User: The target is a DUF4259 domain-containing protein from Sphingomonadales, possibly just one domain of it. I am starting from a 94-residue helical minibinder.

Target: MGAWGSKFDENDDAADWLDEFESSPNWLSVDAALDLGEDYVEAPEASIVLAACEVVAAGLGNASPQLSETVVAWAKANSTDAAQRKSAAKHAAERVRDDSELQELWSEAEEFSEWQRHVDETISRL

Starting binder: SREEEIERKHRSLMSKIDRTREAALEIIARPLGPEEAKRVAREILARIDELRDEAEAARRAMGPESAEAFREFRRQLFLFQLEIDRQRKAVLAQ

In silico complex, binder last:
Amino acid sequence: MGAWGSKFDENDDAADWLDEFESSPNWLSVDAALDLGEDYVEAPEASIVLAACEVVAAGLGNASPQLSETVVAWAKANSTDAAQRKSAAKHAAERVRDDSELQELWSEAEEFSEWQRHVDETISRL
Amino acid sequence: SREEEIERKHRSLMSKIDRTREAALEIIARPLGPEEAKRVAREILARIDELRDEAEAARRAMGPESAEAFREFRRQLFLFQLEIDRQRKAVLAQ
């Protein structure tokens, strides 16, 4: 399904990225996801940003219960690297929350405030 | 390239269309399910089939406006997906 809920992993783009990430965890993939240019942020990329932010949060000791135990364990074992990405993750998540195609899409849905709460909750753990 | 980008967006959209279509058909096929949910699912199914045709035309055109067209297709499909999920949840709650 394309999107079936407002949480970070309840869409195809994030779920696919997390599956690939779990098979070969690495910080390069996280960095690539978080490296948003000045161009318009499209919804697939925005969804992947939020998933990458959850990996960083897990490395900081603040994992979401929805993130796979394998990914959480890897991130925690690499906590110094996660800490180096804290600021970039927060900035990227704020960009998705405030200025992205994903925000525009959710703003048309009844679940908009729920999605906003989820993104704010992710940011609070970075 | 633009051509590679359009092909990638088309492939992604078609995959999501197929998944949403399957979900709509599941609602329609439920024995004893609410007729309103089935009616909504059938309407969305028809609109998804139209969206598929429009996306194919945009892919073949590969013009400068194709990228903007795929943004609109993503918007429409996103709303269809959410409505189908609402109907699925309503059916399961009964």
């Amino acid at each position: 399904m394309g999107a079936w809920g407002s949480k970070f992993d309840e869409n195809d783009d994030a779920a696919d990225w997390l599956d690939e990430f779990e098979s070969s965890p690495n910080w390069l993939s996280v960095d690539a996801a978080l490296d948003l240019g000045e161009d318009y942020v499209e919804a697939p990329e925005a969804s992947i940003v939020l998933a990458a932010c959850e990996v960083v949060a897990a490395g900081l000791g603040n994992a979401s219960p929805q993130l796979s135990e394998t990914v959480v364990a890897w991130a925690k074992a690499n906590s110094t690297d996660a800490a180096q990405r804290k600021s970039a993750a927060k900035h990227a998540a704020e960009r998705v929350r405030d200025d992205s195609e994903l925000q525009e899409l959710w703003s048309e849905a009844e679940e908009f405030s729920e999605w906003q709460r989820h993104v704010d909750e992710t940011i609070s753990r970075l | 390239s633009r051509e590679e980008e359009i092909e990638r967006k088309h492939r992604s959209l078609m995959s999501k269309i197929d998944r949403t279509r399957e979900a709509a058909l599941e609602i329609i096929a439920r024995p004893l399910g609410p007729e309103e949910a089935k009616r909504v699912a059938r309407e969305i199914l028809a609109r998804i089939d139209e969206l598929r045709d429009e996306a194919e035309a945009a892919r073949r055109a590969m013009g400068p406006e194709s990228a903007e067209a795929f943004r609109e297709f993503r918007r429409q499909l996103f709303l269809f997906q959410l409505e189908i999920d609402r109907q699925r949840k309503a059916v399961l709650a009964q």

What is the site like?

Model: It is strongly acidic, with the target's Asp12, Asp13, Glu42, Glu45, Glu101, Glu108 and Glu111 surrounding nonpolar surface from Trp4, Leu105 and Trp106. The binder meets it with helices 1 and 3. Every structure and binding effect discussed here is computed, not measured.

User: What does the first round's substitution, Leu82Arg in binder helix 3, do?

Model: Predicted binding is improved. Leucine only packs against the target's Trp106. Arginine keeps that contact, and adds a salt bridge to Glu111 and a hydrogen bond to the Ala3 backbone. Its long stem and charged tip probably suit this boundary between nonpolar and acidic surface. This becomes the running best.

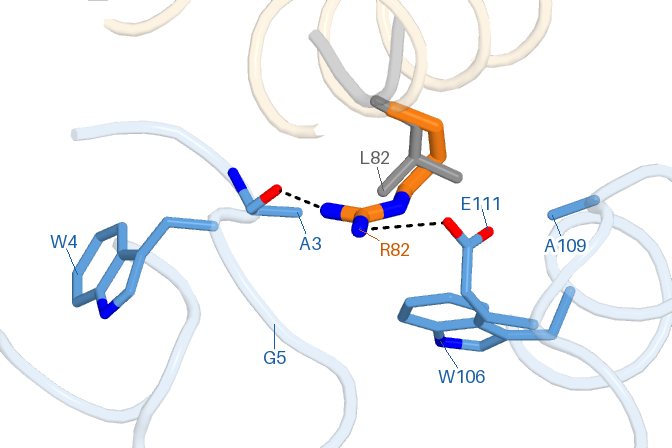
Leu82Arg near the target's Ala3, Trp106 and Glu111, with the old side chain gray, the new one orange and target residues blue. Only one of the repeated predictions is pictured each time, with dashes for its possible hydrogen bonds; the discussion ignores those that don't recur across predictions.

User: And Phe78His, one turn earlier?

Model: It scores far below the running best. Phenylalanine lies against the target's Ala3, Leu105 and Trp106, whereas the histidine variant has no reliable modelled placement. A smaller, more polar ring presumably serves this hydrophobic patch poorly. Phe78 stays.

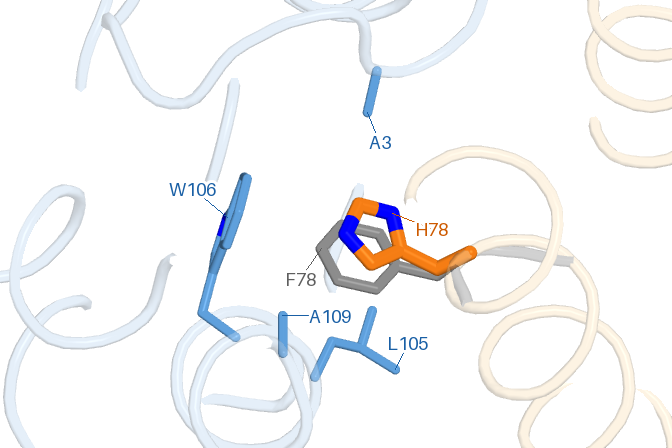
Phe78His, overlaid on the earlier pose, with the target's Ala3, Leu105 and Trp106.

User: What about Lys89Tyr, late in helix 3?

Model: It is predicted to bind worse. Lysine only grazes the target's Trp4, while tyrosine hydrogen-bonds to that residue's backbone. The new bond may not repay losing a positive charge beside an acidic surface, so Lys89 is kept.

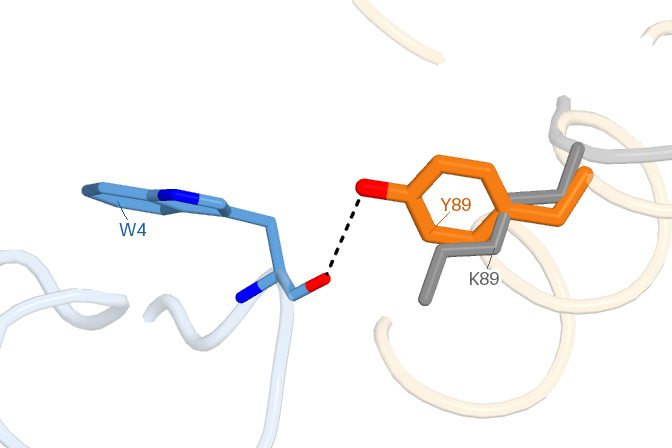
Lys89Tyr beside the target's Trp4.

User: How does Arg75Glu/Arg82Met fare, both in helix 3?

Model: It is far inferior by the score and is dropped. Binder Arg75 packs on the target's Leu105 and pairs with Glu108, and Arg82 pairs with Glu111. The variant cannot be placed with confidence. Removing both salt bridges while introducing an acid is a plausible cause, though neither substitution is isolated.

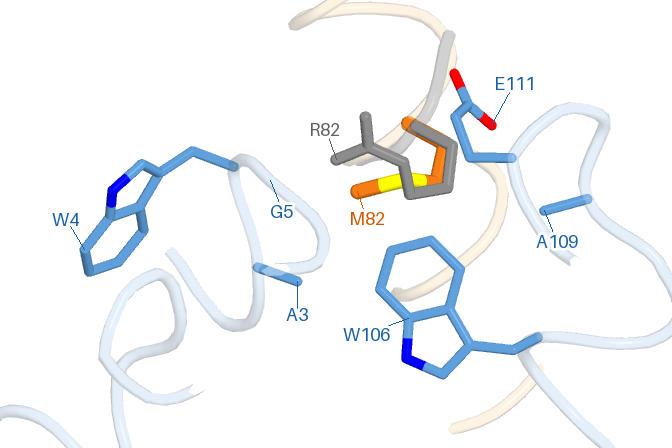
Arg82Met with the target's Ala3, Trp106 and Glu111.

User: Next is Gln76Glu/Gln81Glu, on the same helix.

Model: This is a better predicted binder, and both substitutions join the running best. Position 76 has no stable target contact either way. Gln81 packs on the target's Ala3 and hydrogen-bonds to its backbone; Glu81 rests against Trp4 instead. Elsewhere, binder Lys9 gains the target's Pro44 and Glu45, and binder Ser12 bonds to Asp13, while helix 3 loses some packing on Glu108 and Glu110. That redistribution may outweigh the added negative charge, but neither substitution can take the credit alone.

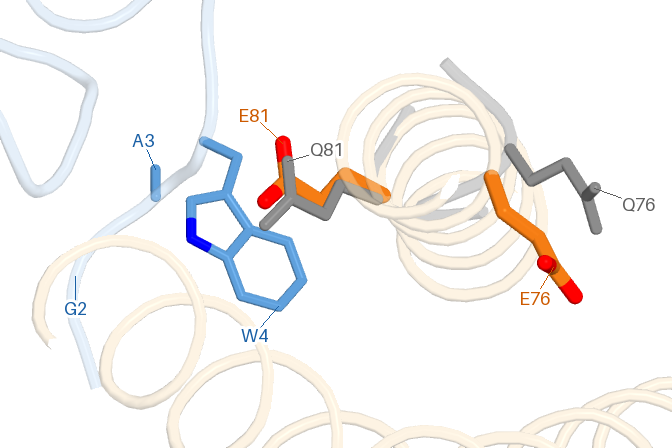
Gln76Glu/Gln81Glu with the target's Gly2, Ala3 and Trp4.

User: What happens with Arg88Leu, further along?

Model: Predicted binding is reduced, so Arg88 remains. Arginine just brushes the target's Ala3, and leucine finds no lasting partner. Binder Phe78 also loses contact with the target's Ala109. Even a peripheral positive charge may be useful here.

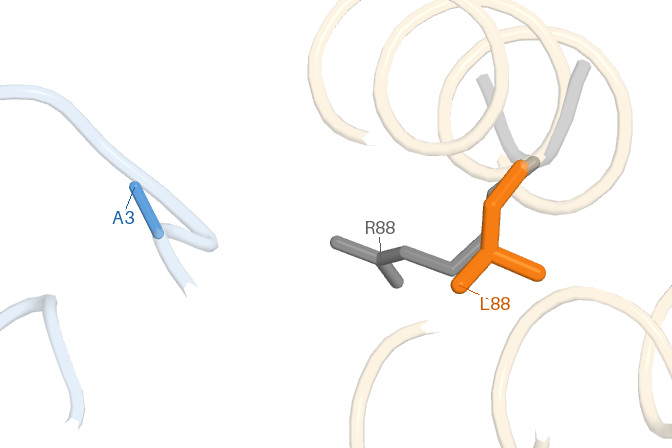
Arg88Leu near the target's Ala3.

User: And Lys16Asn/Arg82Leu, spanning helices 1 and 3?

Model: The pair scores below the running best and is set aside. Asn16 touches the target's Met1 in place of lysine's salt bridge to Asp13. Leu82 packs on Ala3 and Trp106 but cannot pair with Glu111. The binder also shifts, trading some helix 1 contacts for helix 3 packing. The result fits the earlier preference for Arg82, but leaves the share of Lys16Asn unknown.

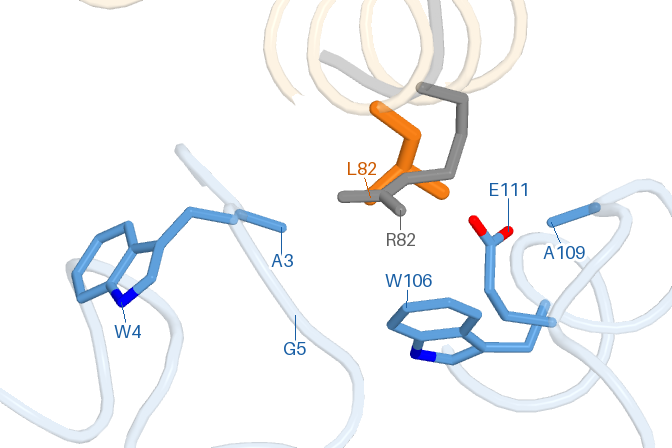
Arg82Leu with the target's Ala3, Trp106 and Glu111.

User: What does Lys9Arg do in helix 1?

Model: It gives a poorer predicted binder. Lysine pairs with the target's Glu42 and Glu45 and packs on Pro44; arginine retains only Glu42. Binder Phe78 again loses the target's Ala109. The charge is the same, so side-chain shape probably matters. Lys9 stays.

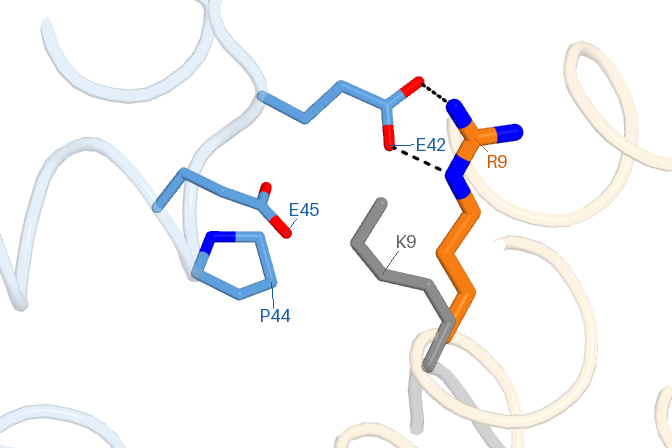
Lys9Arg with the target's Glu42, Pro44 and Glu45.

User: How about Glu22Ser/Phe78His?

Model: Predicted binding is greatly reduced, and neither is kept. Glu22, in helix 1, scarcely reaches the target's Met1, whereas Phe78 covers Leu105, Trp106 and Ala109. No dependable pose emerges for the variant. Phe78His alone behaved the same way earlier, making it the likely cause.

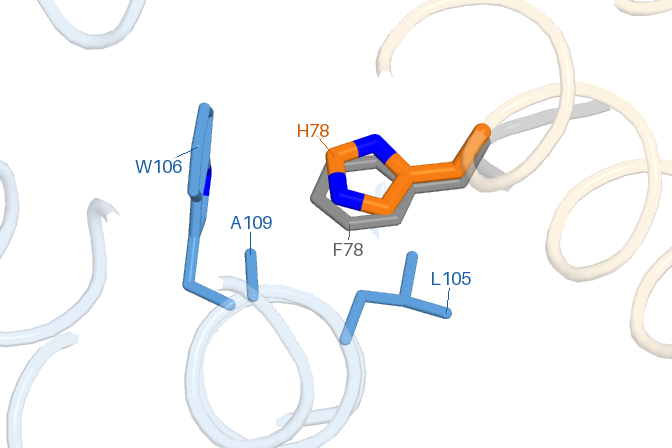
Phe78His, superimposed on the earlier pose, with the target's Leu105, Trp106 and Ala109.

User: And Ser12Lys in helix 1?

Model: It is predicted to bind far worse. Serine's hydrogen bond to the target's Asp13 becomes a salt bridge, but binder Lys9 loses the target's Pro44 and Glu45, and binder Arg19 loses Trp4. The longer side chain may disturb how the helix sits, despite its complementary charge. Ser12 is retained.

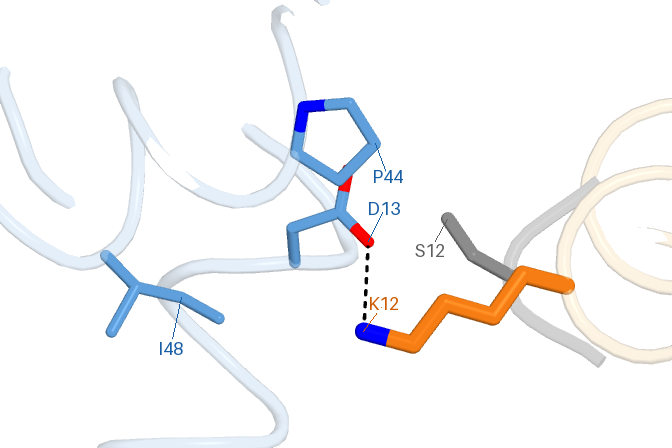
Ser12Lys among the target's Asp13, Pro44 and Ile48.

User: What of Arg19Asn, two turns on?

Model: It is inferior by the score. Arginine packs on the target's Trp4 and Asp12 and forms a salt bridge with the latter. Asparagine offers only a hydrogen bond to Asp12 and a contact with Met1. Both reach and charge probably count, and Arg19 stays.

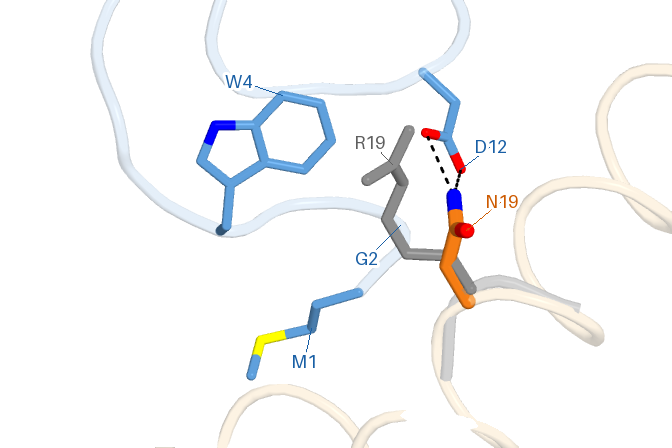
Arg19Asn with the target's Met1, Trp4 and Asp12.

User: Back in helix 3, what does Asp85Val do?

Model: It scores above the running best and replaces it. Aspartate sits close to the target's Glu111, like charge against like. Valine removes that pairing and packs on Trp4, while binder Arg82 gains a hydrogen bond to the Trp4 backbone. Relieved repulsion and nonpolar packing probably both contribute.

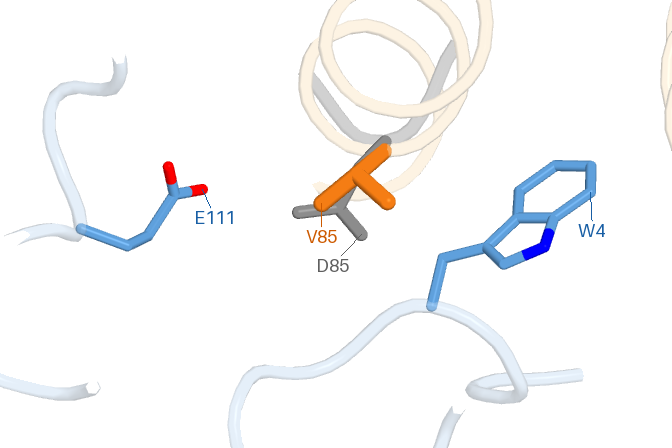
Asp85Val with the target's Trp4 and Glu111.

User: And Glu35Ala in helix 2?

Model: Predicted binding is essentially unchanged. Neither side chain makes steady contact with the target, and the substitution is not carried forward.

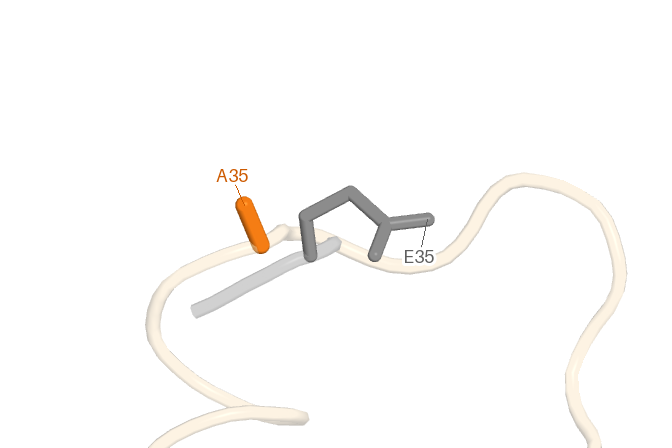
Glu35Ala, with no target residue close enough to draw.

User: What about Arg47Glu, also in helix 2?

Model: This variant is predicted to bind worse and is discarded. Neither residue has a stable target contact. Elsewhere, binder Lys9 loses the target's Glu45, Ser12 loses Asp13 and Ala23 loses Trp4, as contacts form with the target's Met1 and Gly2. A more negative binder may be less welcome, but the contacts give no direct explanation.

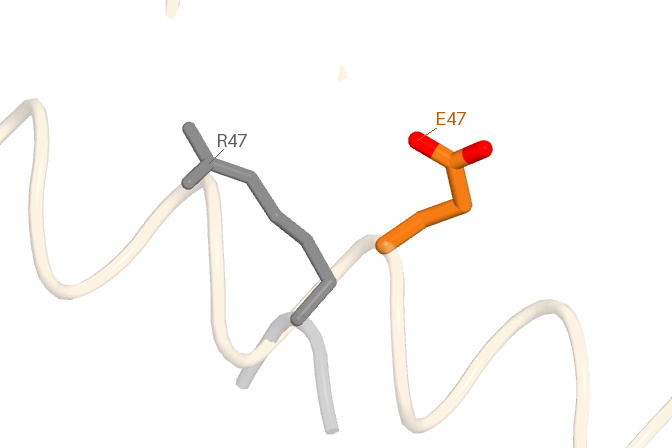
Arg47Glu, with no target residue in drawing range.

User: How does Ile27Glu/Glu68Lys compare, in helices 1 and 3?

Model: It scores about level, so the running best stands. Neither position engages the target before or after. Binder Arg71 gains packing on the target's Glu42 and Glu101, while binder Lys9 and Ser12 lose Glu45 and Asp13. Those two losses evidently need not lower the score, which tempers the earlier explanations that rely on them.

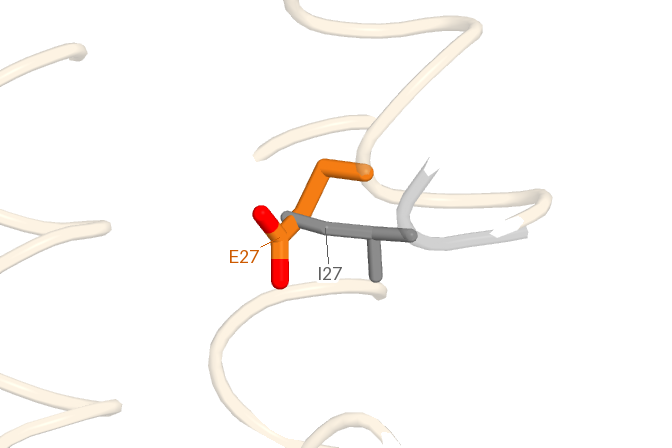
Ile27Glu, with no target residue near enough to show.

User: And Arg60Glu in helix 2?

Model: Predicted binding is about the same, and Arg60 stays. Neither side chain holds a target contact. This is the same charge reversal as at position 47, so net charge alone is unlikely to explain that result.

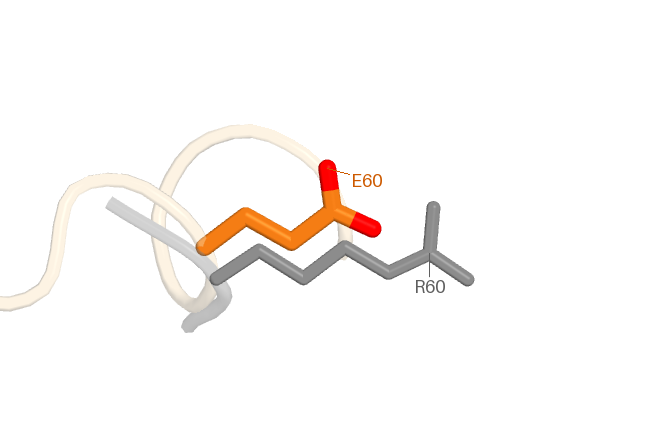
Arg60Glu, with no nearby target residue to draw.

User: Which design is best overall?

Model: The one carrying Gln76Glu/Gln81Glu/Leu82Arg/Asp85Val. It is far superior to the start by the score, and its interface is modelled with confidence.

Final binder: SREEEIERKHRSLMSKIDRTREAALEIIARPLGPEEAKRVAREILARIDELRDEAEAARRAMGPESAEAFREFRRELFLFEREIVRQRKAVLAQ

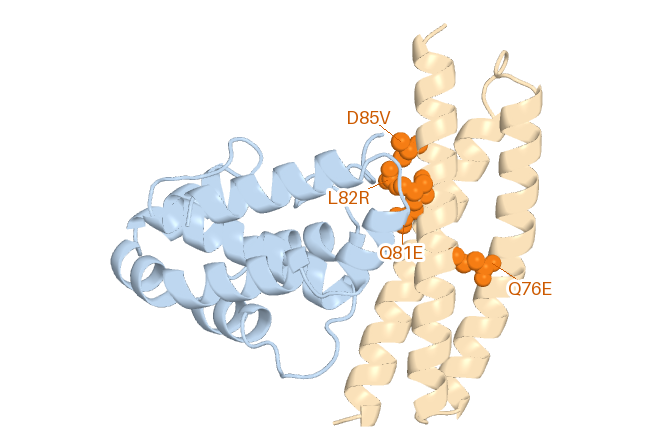
The final complex, with the target pale blue, the binder pale orange and side chains that differ from the start as orange spheres.

User: So what does this target want from a binder?

Model: The predictions favor a nonpolar center ringed by well-placed positive charges. In helix 3, that means phenylalanine at 78 against the target's Leu105 and Trp106, valine at 85 against Trp4, and arginine at 82 reaching across Trp106 to Glu111. Binder Arg71, Arg74, Arg75 and Lys89 add salt bridges, and Arg88 is worth keeping. In helix 1, they favor lysine at 9 for the target's Glu42 and Glu45, arginine at 19 for Asp12, and a small serine at 12, with binder Lys16 pairing with Asp13.

They argue against histidine at 78, an acid at 85 or 47, and stripping the interface of its basic residues. Positive charge must also fit its position, as lysine at 12 and arginine at 9 are both predicted to weaken binding.